# An antibody Fv against a molybdopterin synthase sulfur carrier subunit

The target, the sulfur carrier subunit from a Planctomycetaceae bacterium: MEKSQRQKSAMPTRLLWEPSNGEPVRSSWAMQITVKLMGFLKEKTPPGNTITLVDPTTVEELLNALDVPSELVQVTTINGSFEQDRSRQLADGDELSVIPPVGGG

The starting Fv, heavy and light chains: VH: EVKLVESGGGLVKPGGSLKLSCAASGFTFDDYTMSWVRQTPEKRLEWVATIFPVVGVTYSLDSVKGRFTFFRDNARNTLYLQMSSLRSEDTAMYFCSRGDLDTSDVYWGQGTLVTVSS VL: DVLMTQTPLSLPVGLGDQASISCRSSQSLVLYEGINSLEWYLQKPGQSPKLLIYKASNRDSGVPDRFSGSGSGTDFTLKISRVEAEDLGVYYCFQSLVLPKTFGGGTKLEIK

Co-folded model of the target and the binder:
């Protein structure tokens, strides 16, 4: 029997799921992503340069979790490789780098 | 002190080739996006390319794709522009620049002149 | 391509006069939440362009208070409240939001 319900917090509920047989299973479906945000986006970098999310999670969903608007994303890389498809699913241990639009000629 | 110095300009015939350099100093070159901008004899300014630091990603004018190759040498703190199949419309003063979205840290070099003429 | 239209092309002024330069873009330059990717440059004779204004209204370090930028979306203005001799040259607006990045055609500020 599942618990009847849980109060949702401001954090994404999919990082934690409600216990059912008293066993914490979040780690079985969690993934840890290293994040490098550049320029003015650096202030949105999580502690330890990592974020833990539910597997599977896309690049776009990770950016939303970090409160990084899509308008502020000009270049993304996954493990050093240019990636344009923000619907691409991330894998545990991936490194995501994000470059915002830059000014000047 | 941030300094950008372009070199390699000269007189070249149509169809010719030329390699421009931009030597950078006074900052951590690997951390910055760099650009090439040109100014025509009519004093029009035209963005040519932006070269990103993280993965060597380059965006450029469609009119120079296939003719101009851009790259950066982080070990030498130098930005390069290899030009080929040059046309008279490529005649310009070529500047390199370092830009940033949030700051007054925009710097341009003094430029190097490329003249494409018969 | 985003077309950047500057007016006037030539702006004769007396020293101490106010000057006003218009830049209109063919597309909105709003990047995010009121931030406009619009810059103003001054190129003095024999020099490379120098940044005056970024994000439409922010003065670059060392730029005198007599320079002000305003506008949003597609219409932008650079004002010089009291023109000095060192202000003479060509002014360019520039957008960096949409590739290819594009400059306005320039406005030459000159005496008389």
């Amino acid at each position: 029997m599942e618990k009847s319900q849980r109060q949702k917090s401001a954090m994404p509920t999919r990082l934690l799921w409600e216990p059912s047989n008293g066993e914490p299973v979040r780690s079985s479906w969690a993934m840890q992503i290293t994040v490098k945000l550049m320029g003015f986006l650096k202030e949105k970098t999580p502690p330890g340069n990592t974020i833990t999310l539910v597997d599977p999670t896309t690049v776009e969903e990770l950016l939303n979790a970090l409160d990084v608007p899509s308008e502020l994303v000009q270049v993304t890389t996954i493990n050093g490789s240019f990636e344009q498809d923000r619907s691409r699913q991330l894998a545990d241990g991936d490194e995501l780098s994000v470059i915002p639009p830059v000014g000047g000629g | 002190e941030v300094k950008l110095v372009e070199s390699g300009g000269g007189l070249v015939k149509p169809g010719g080739s030329l390699k421009l350099s931009c030597a950078a100093s006074g900052f951590t070159f690997d951390d910055y996006t760099m650009s090439w901008v040109r100014q025509t004899p009519e004093k029009r300014l035209e963005w040519v390319a932006t070269i990103f630091p993280v993965v060597g990603v380059t965006y450029s004018l469609d009119s120079v794709k296939g003719r101009f190759t851009f790259f950066r040498d982080n070990a030498r703190n130098t930005l390069y522009l290899q030009m080929s199949s040059l046309r008279s419309e490529d005649t310009a003063m070529y500047f390199c620049s370092r830009g940033d979205l949030d700051t007054s840290d925009v710097y341009w070099g003094q430029g190097t002149l490329v003249t494409v003429s018969s | 391509d985003v077309l950047m239209t500057q007016t006037p092309l030539s702006l004769p002024v007396g020293l101490g006069d106010q000057a006003s330069i218009s830049c209109r873009s063919s597309q909105s330059l709003v990047l995010y939440e009121g931030i406009n990717s619009l810059e103003w440059y001054l190129q003095k004779p024999g020099q490379s362009p120098k940044l005056l204004i970024y994000k439409a209204s922010n003065r670059d370090s060392g730029v005198p208070d007599r320079f002000s930028g305003s506008g949003s979306g597609t219409d932008f203005t650079l004002k010089i409240s009291r023109v000095e001799a060192e202000d003479l040259g060509v002014y360019y607006c520039f957008q960096s939001l949409v590739l290819p990045k594009t400059f306005g055609g320039g406005t030459k500020l000159e005496i008389k």

The site combines the target's C-terminal tail, Pro101 through Gly105, with a neighbouring surface that includes Met38, Phe40, Leu72, Gln74, Val75, Phe82 and Ile99. The tail's glycines lack side chains, so they offer mainly backbone to a partner. Every structure and outcome here is a computer prediction of how well the interface forms, and none is measured.

Antibody residues are labelled heavy or light and numbered sequentially along each chain; all other residues belong to the target. Each round is compared with the parent sequence, the best design up to that point.

## The first and second heavy-chain loops

Round 1 makes heavy Val55Ala in CDR-H2, and the predicted effect is neutral. The valine only grazes Phe82, whereas alanine settles against Ser81 and Phe82. Elsewhere, heavy Ser97 gains a hydrogen bond to the Gly104 backbone and light Leu31 loses Pro101. The branched side chain seems dispensable here, but the parent sequence is kept.

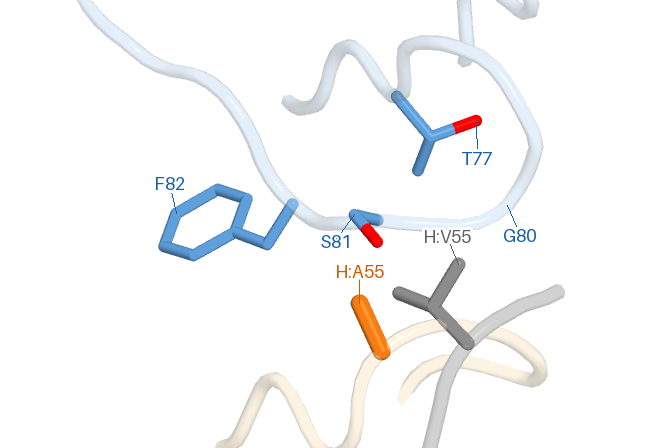
Heavy Val55Ala near Thr77, Gly80, Ser81 and Phe82, with the old side chain gray, the new one orange and target residues blue. In every panel, a dashed line is a polar contact in that particular model; the text goes by what most predictions agree on, which may be fewer bonds.

In round 2, heavy Met34Ile in CDR-H1 has a positive predicted effect. Neither side chain makes lasting contact with the target. Heavy Pro53 now meets Met38, heavy Val57 meets Thr77, and light Ser96 forms a backbone hydrogen bond with Gln74, while heavy Phe52 leaves Gln74 and light Tyr32 leaves Pro69. Position 34 usually faces the domain's core, so the stiffer isoleucine may act by adjusting the loops above it. This variant becomes the parent sequence.

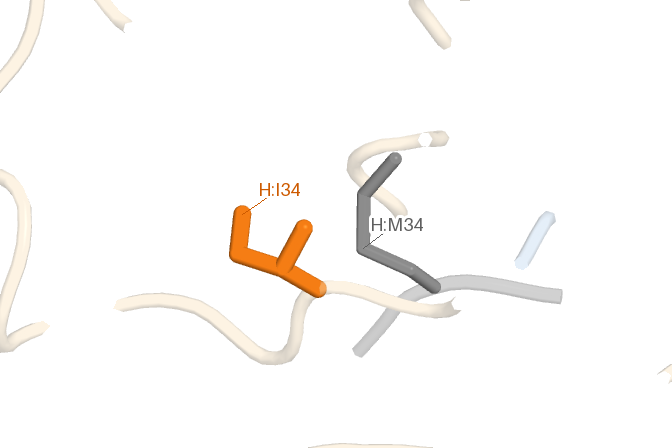
Heavy Met34Ile, with no target residue close enough to draw.

## The light chain around the tail and Gln74

Round 3 tries light Glu39Leu in CDR-L1, with a strongly negative predicted effect. The glutamate lies against Gly103 and hydrogen-bonds to the Gly104 backbone; with leucine, no reliable complex emerges. A hydrocarbon side chain cannot accept that bond, which probably leaves the tail without an anchor.

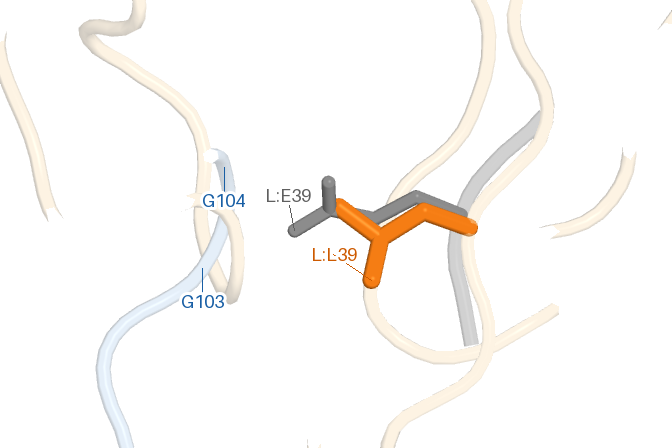
Light Glu39Leu laid onto the parent's pose, beside Gly103 and Gly104.

For light Leu99Phe in CDR-L3, round 4, the predicted effect is negligible. Leucine rests against Gln74, which the larger ring only brushes. Heavy Phe52 regains Gln74 and heavy Val54 reaches Val75 and Phe82, but the contacts gained in round 2 disappear. The exchange appears even, and leucine stays.

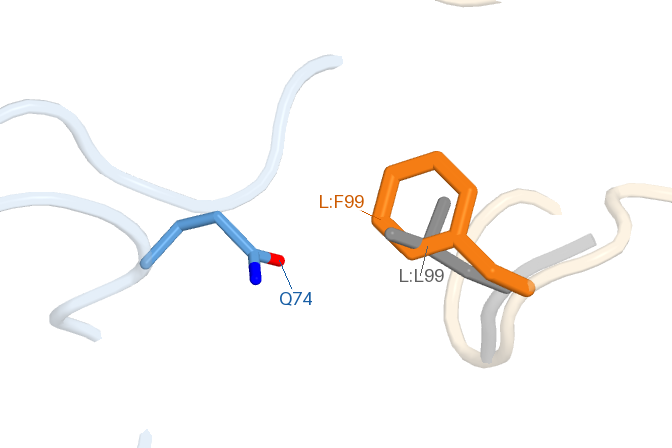
Light Leu99Phe beside Gln74, with the old binder laid onto the new pose.

Round 5 combines heavy Val106Leu in CDR-H3 with light Lys101Leu in CDR-L3, and the predicted effect is sharply negative. In the parent sequence, the valine touches Gly104 and the lysine hydrogen-bonds to the backbone of Val102, Gly104 and Gly105. The variant has no dependable binding mode. Losing an amine suited to backbone carbonyls is a plausible cause, though crowding by heavy Leu106 could also contribute.

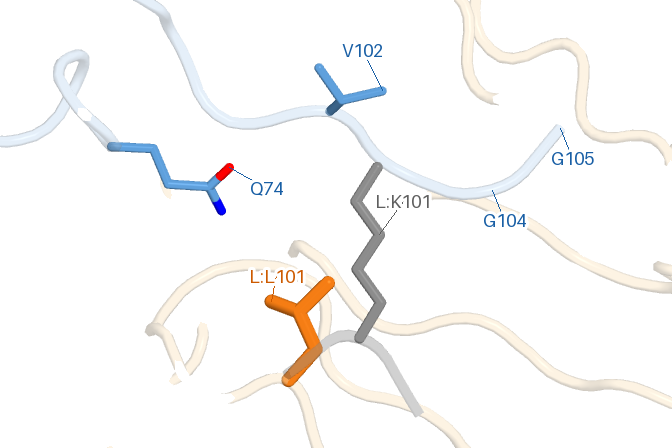
Light Lys101Leu with Gln74, Val102, Gly104 and Gly105.

## The tail pocket and the adjoining strands

Heavy Thr33Ile in CDR-H1, round 6, has no appreciable predicted effect. Threonine skims Val102 and Gly105, while isoleucine makes firmer contact with Val102, and heavy Ser97 gains a hydrogen bond to the Gly105 backbone. A nonpolar neighbour suits a valine, yet these contacts bring no clear gain and the mutation is not kept.

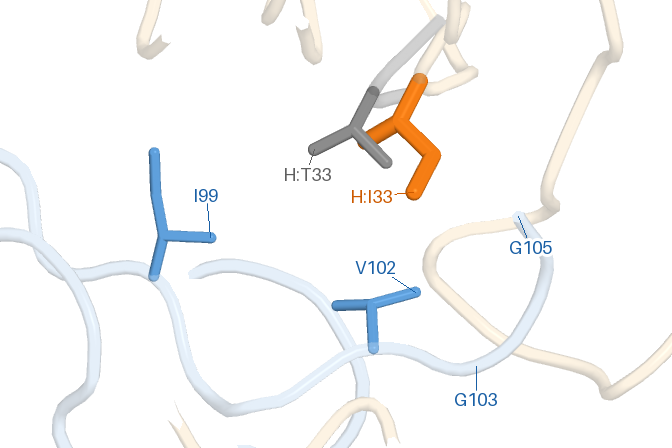
Heavy Thr33Ile near Ile99, Val102, Gly103 and Gly105.

Round 7 joins heavy Val57Gln in CDR-H2 to light Glu39Leu, for a strongly negative predicted effect. The parent's valine rests on Thr77 and its glutamate holds the tail, but the variant cannot be placed with confidence. Light Glu39Leu does as much on its own, so the round says little about glutamine.

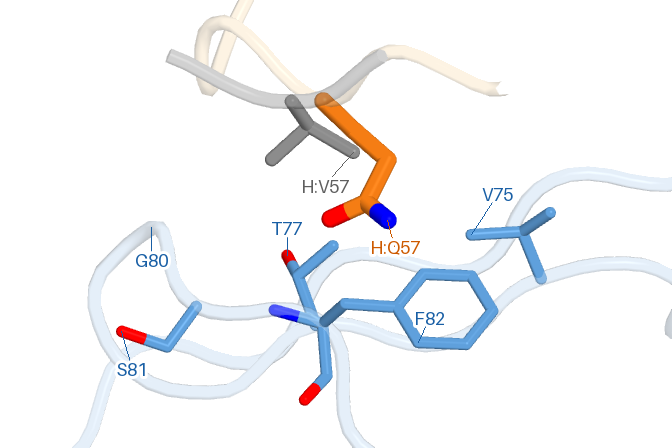
Heavy Val57Gln laid onto the parent's pose, near Val75, Thr77 and Phe82.

With heavy Phe52Leu in CDR-H2 and light Glu39Asp, round 8, the predicted effect is again strongly negative. The phenylalanine covers Val75 and Ile99, and the variant yields no trustworthy pose. Leucine offers less surface to that hydrophobic pair, while aspartate keeps the charge but may be too short to reach Gly104. Either or both could be responsible.

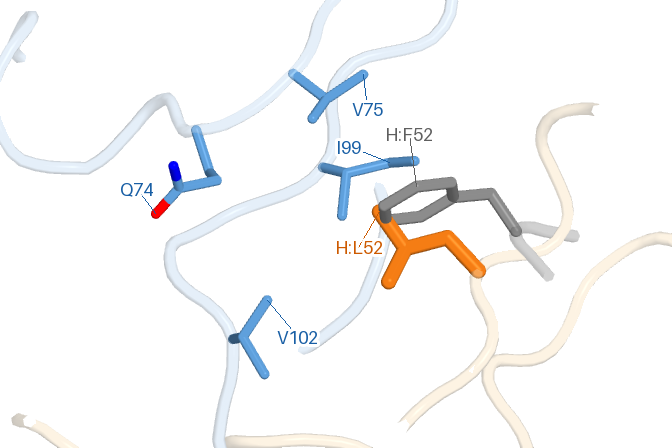
Heavy Phe52Leu with Gln74, Val75, Ile99 and Val102.

Round 9 pairs heavy Val55Tyr with light Ser96Gly in CDR-L3; the predicted effect is negative. Where valine just reaches Gly80, tyrosine lies against Gly80 and Glu95 and hydrogen-bonds to the latter. Glycine preserves the serine's backbone bond with Gln74 but loses its bond to the Val102 backbone. That loss at the tail may outweigh the new contacts, although neither mutation is tested alone.

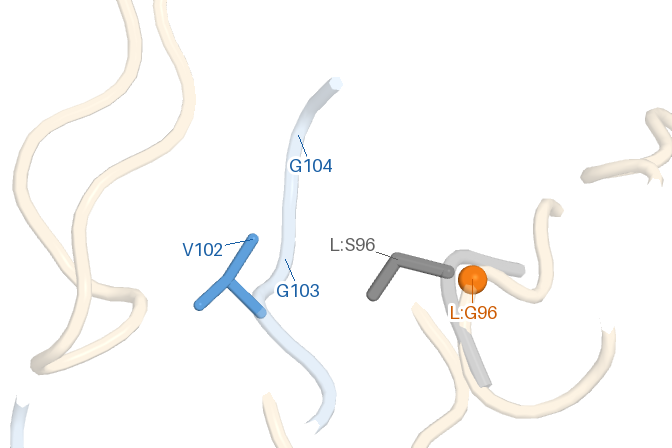
Light Ser96Gly beside Val102, Gly103 and Gly104.

In round 10, heavy Thr33Ser/Ser97Arg gives a negative predicted effect. Serine at 33 gives up the threonine's faint contact with the tail. Arginine, at the base of CDR-H3, turns a marginal contact with Gly105 into a hydrogen bond to its backbone. However, heavy Val106 loses Gly104, and light Glu39 loses both Gly103 and its bond to Gly104. The bulky cation may displace the tail, but its share cannot be separated from the serine's.

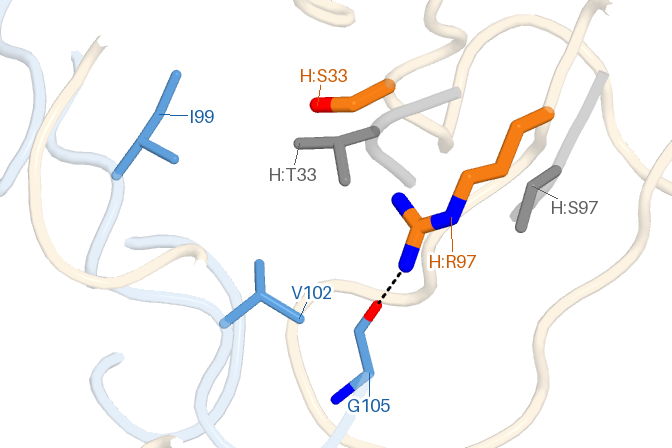
Heavy Thr33Ser/Ser97Arg with Ile99, Val102 and Gly105.

Round 11 makes heavy Phe52His alone, and the predicted effect is negative. Histidine retains Ile99 but loses Val75. Heavy Val55 replaces heavy Val57 at Thr77, and Gly104 gains a bond to heavy Ser97 while losing light Phe94 and light Lys101. The smaller, more polar ring appears to be a poorer cover for this nonpolar patch.

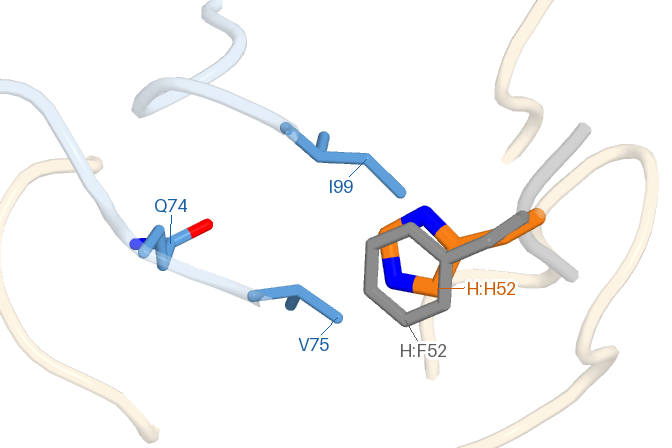
Heavy Phe52His beside Gln74, Val75 and Ile99.

Round 12 introduces heavy Phe29Leu/Thr33Leu, both in CDR-H1, and the predicted effect is strongly positive. Position 29 has no stable target contact before or after, while Leu33 sits against Val102, which threonine only skims. Heavy Val55 closes on Gly80, heavy Leu101 takes over Met38 from heavy Pro53, and heavy Asp102 forms a salt bridge with Lys42.

Isoleucine at 33 also reaches Val102 without a clear benefit, so that contact alone is an unlikely explanation. Leucine's different shape, repacking around position 29, or both may matter. The pair is carried into the new parent sequence.

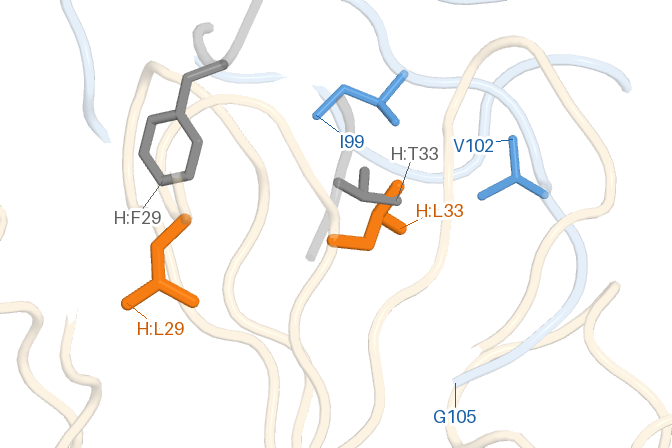
Heavy Phe29Leu/Thr33Leu with Ile99, Val102 and Gly105.

## CDR-H2 and its neighbouring loops

For heavy Gly56Asn in CDR-H2, round 13, the predicted effect is negative. Neither residue engages the target, but heavy Val55 shifts from Gly80 to Ile99 and heavy Val54 meets Met38. Glycine may allow a turn that asparagine distorts, though the contacts do not establish this.

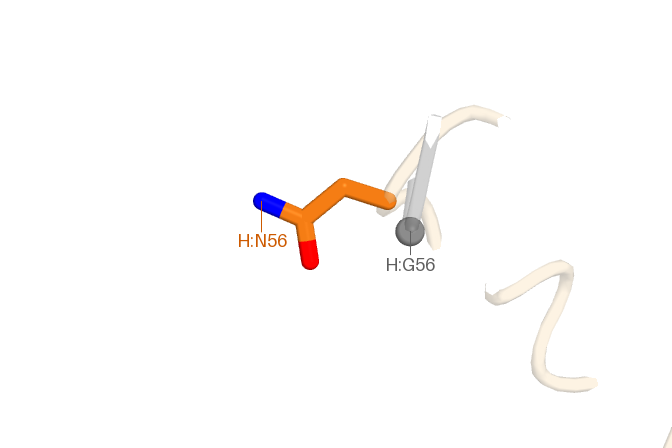
Heavy Gly56Asn, with no target residue within drawing range.

Heavy Tyr59Phe, in the same loop, has a negative predicted effect in round 14. Tyrosine lies against Phe82; phenylalanine adds Gln74 and Val75, and heavy Phe52 also reaches Gln74. Meanwhile heavy Val55 loses Gly80, heavy Val57 loses Thr77, and light Ser96 loses its backbone bond with Gln74. The hydroxyl may help orient the ring so that its neighbours stay seated.

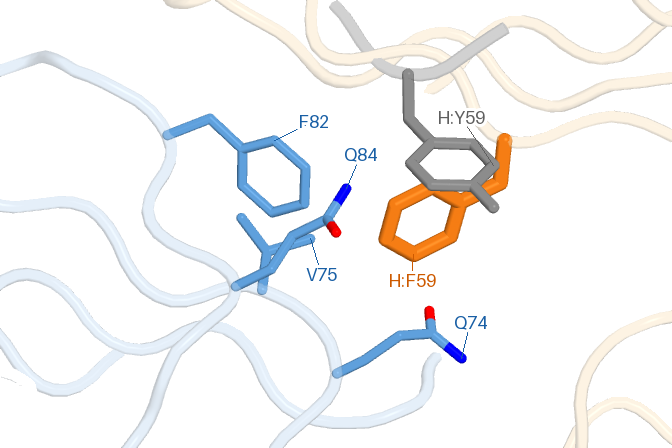
Heavy Tyr59Phe among Gln74, Val75, Phe82 and Gln84.

Round 15 tests heavy Gly56Asn/Thr58Ser, and the predicted effect is negative. Both CDR-H2 positions stay clear of the target, yet heavy Val55 loses Gly80 and heavy Val57 loses Phe82. The result resembles that of the asparagine alone, with no sign of rescue by serine.

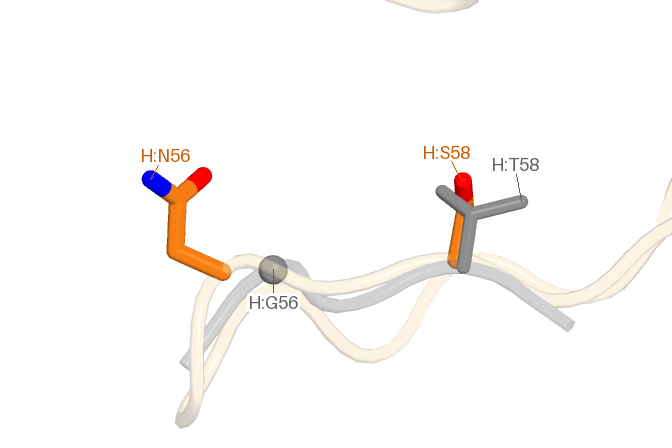
Heavy Gly56Asn/Thr58Ser, with no target residue near enough to show.

Round 16 combines heavy Leu101Tyr in CDR-H3 with light Lys101Phe, to strongly negative predicted effect. The parent's leucine contacts Met38 and its lysine bonds to the backbone of Val102 and Gly104; the variant finds no convincing pose. As in round 5, the tail loses a hydrogen-bond donor, but the larger tyrosine could also fit poorly.

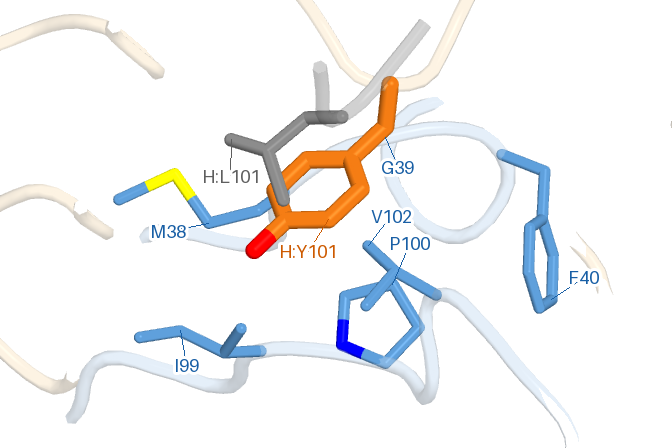
Heavy Leu101Tyr near Met38, Phe40, Ile99 and Val102.

The predicted effect of heavy Ser35Gly/Phe52Tyr, round 17, is negative. Position 35 in CDR-H1 stays in marginal contact with Gly105. Tyrosine keeps Val75 and Ile99 and hydrogen-bonds to Gln74, whose backbone also bonds to heavy Tyr59. But heavy Val57 moves from Thr77 to Val75, and light Leu31 and Tyr32 both release Leu72. This shift may cost more than the new bonds return, and either mutation could drive it.

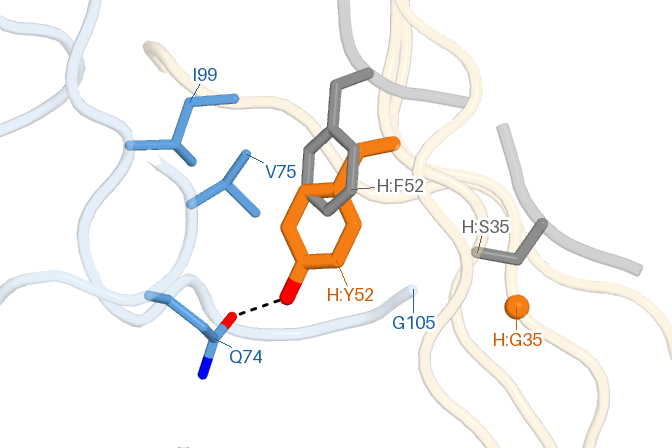
Heavy Ser35Gly/Phe52Tyr with Gln74, Val75, Ile99 and Gly105.

Round 18 isolates heavy Thr58Ser, whose predicted effect is neutral, leaving the parent sequence unchanged. Neither side chain holds the target, which points to the asparagine as the liability in round 15. Heavy Val55 loses Gly80 here too, so that loss alone probably does not explain rounds 13 to 15.

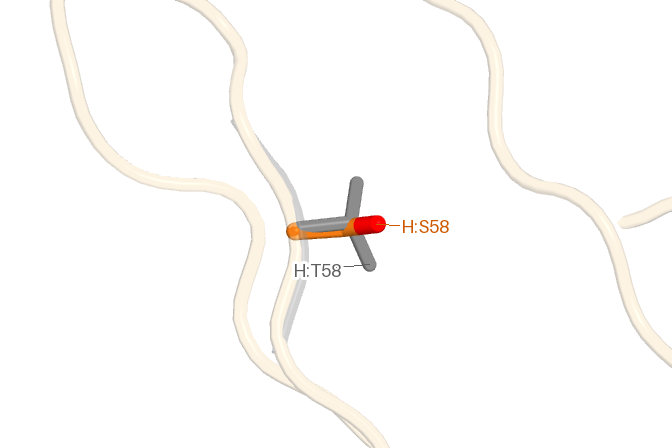
Heavy Thr58Ser, with no target residue close enough to appear.

## The whole interface

The best design is the round 12 variant, carrying heavy Phe29Leu/Thr33Leu/Met34Ile: VH: EVKLVESGGGLVKPGGSLKLSCAASGFTLDDYLISWVRQTPEKRLEWVATIFPVVGVTYSLDSVKGRFTFFRDNARNTLYLQMSSLRSEDTAMYFCSRGDLDTSDVYWGQGTLVTVSS VL: DVLMTQTPLSLPVGLGDQASISCRSSQSLVLYEGINSLEWYLQKPGQSPKLLIYKASNRDSGVPDRFSGSGSGTDFTLKISRVEAEDLGVYYCFQSLVLPKTFGGGTKLEIK

Its predicted binding is far better than that of the starting Fv, and the modelled interface is moderately confident.

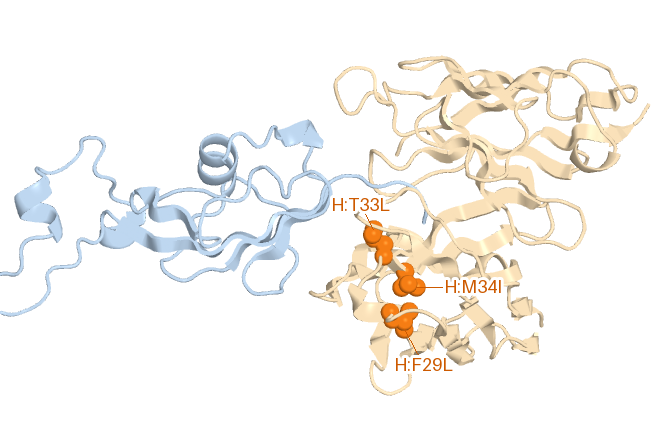
The final complex, with the target pale blue, the binder pale orange and side chains that differ from the start as orange spheres.

The predictions favor a binder that meets the tail's backbone with polar side chains: glutamate at light 39, lysine at light 101 and serine at light 96. The evidence is most direct for the glutamate, since the other two are changed only in pairs. Heavy Val106 and light Phe94 line this pocket at Gly104.

Around it, they favor nonpolar cover: heavy Phe52 over Val75 and Ile99, heavy Leu33 against Val102, heavy Leu101 against Met38, heavy Val57 and Tyr59 at Phe82, and light Leu31 and Tyr32 at Phe40 and Leu72. Heavy Asp102 supplies a negative charge for Lys42. Behind the contact surface, they favor heavy Ile34, Gly56 and, together with Leu33, Leu29.

The changes to avoid, by these predictions, are hydrophobic replacements for the tail's hydrogen-bond partners, histidine at heavy 52, asparagine at heavy 56 and removal of the heavy Tyr59 hydroxyl. New contacts offer little when they come at the expense of those already holding the target.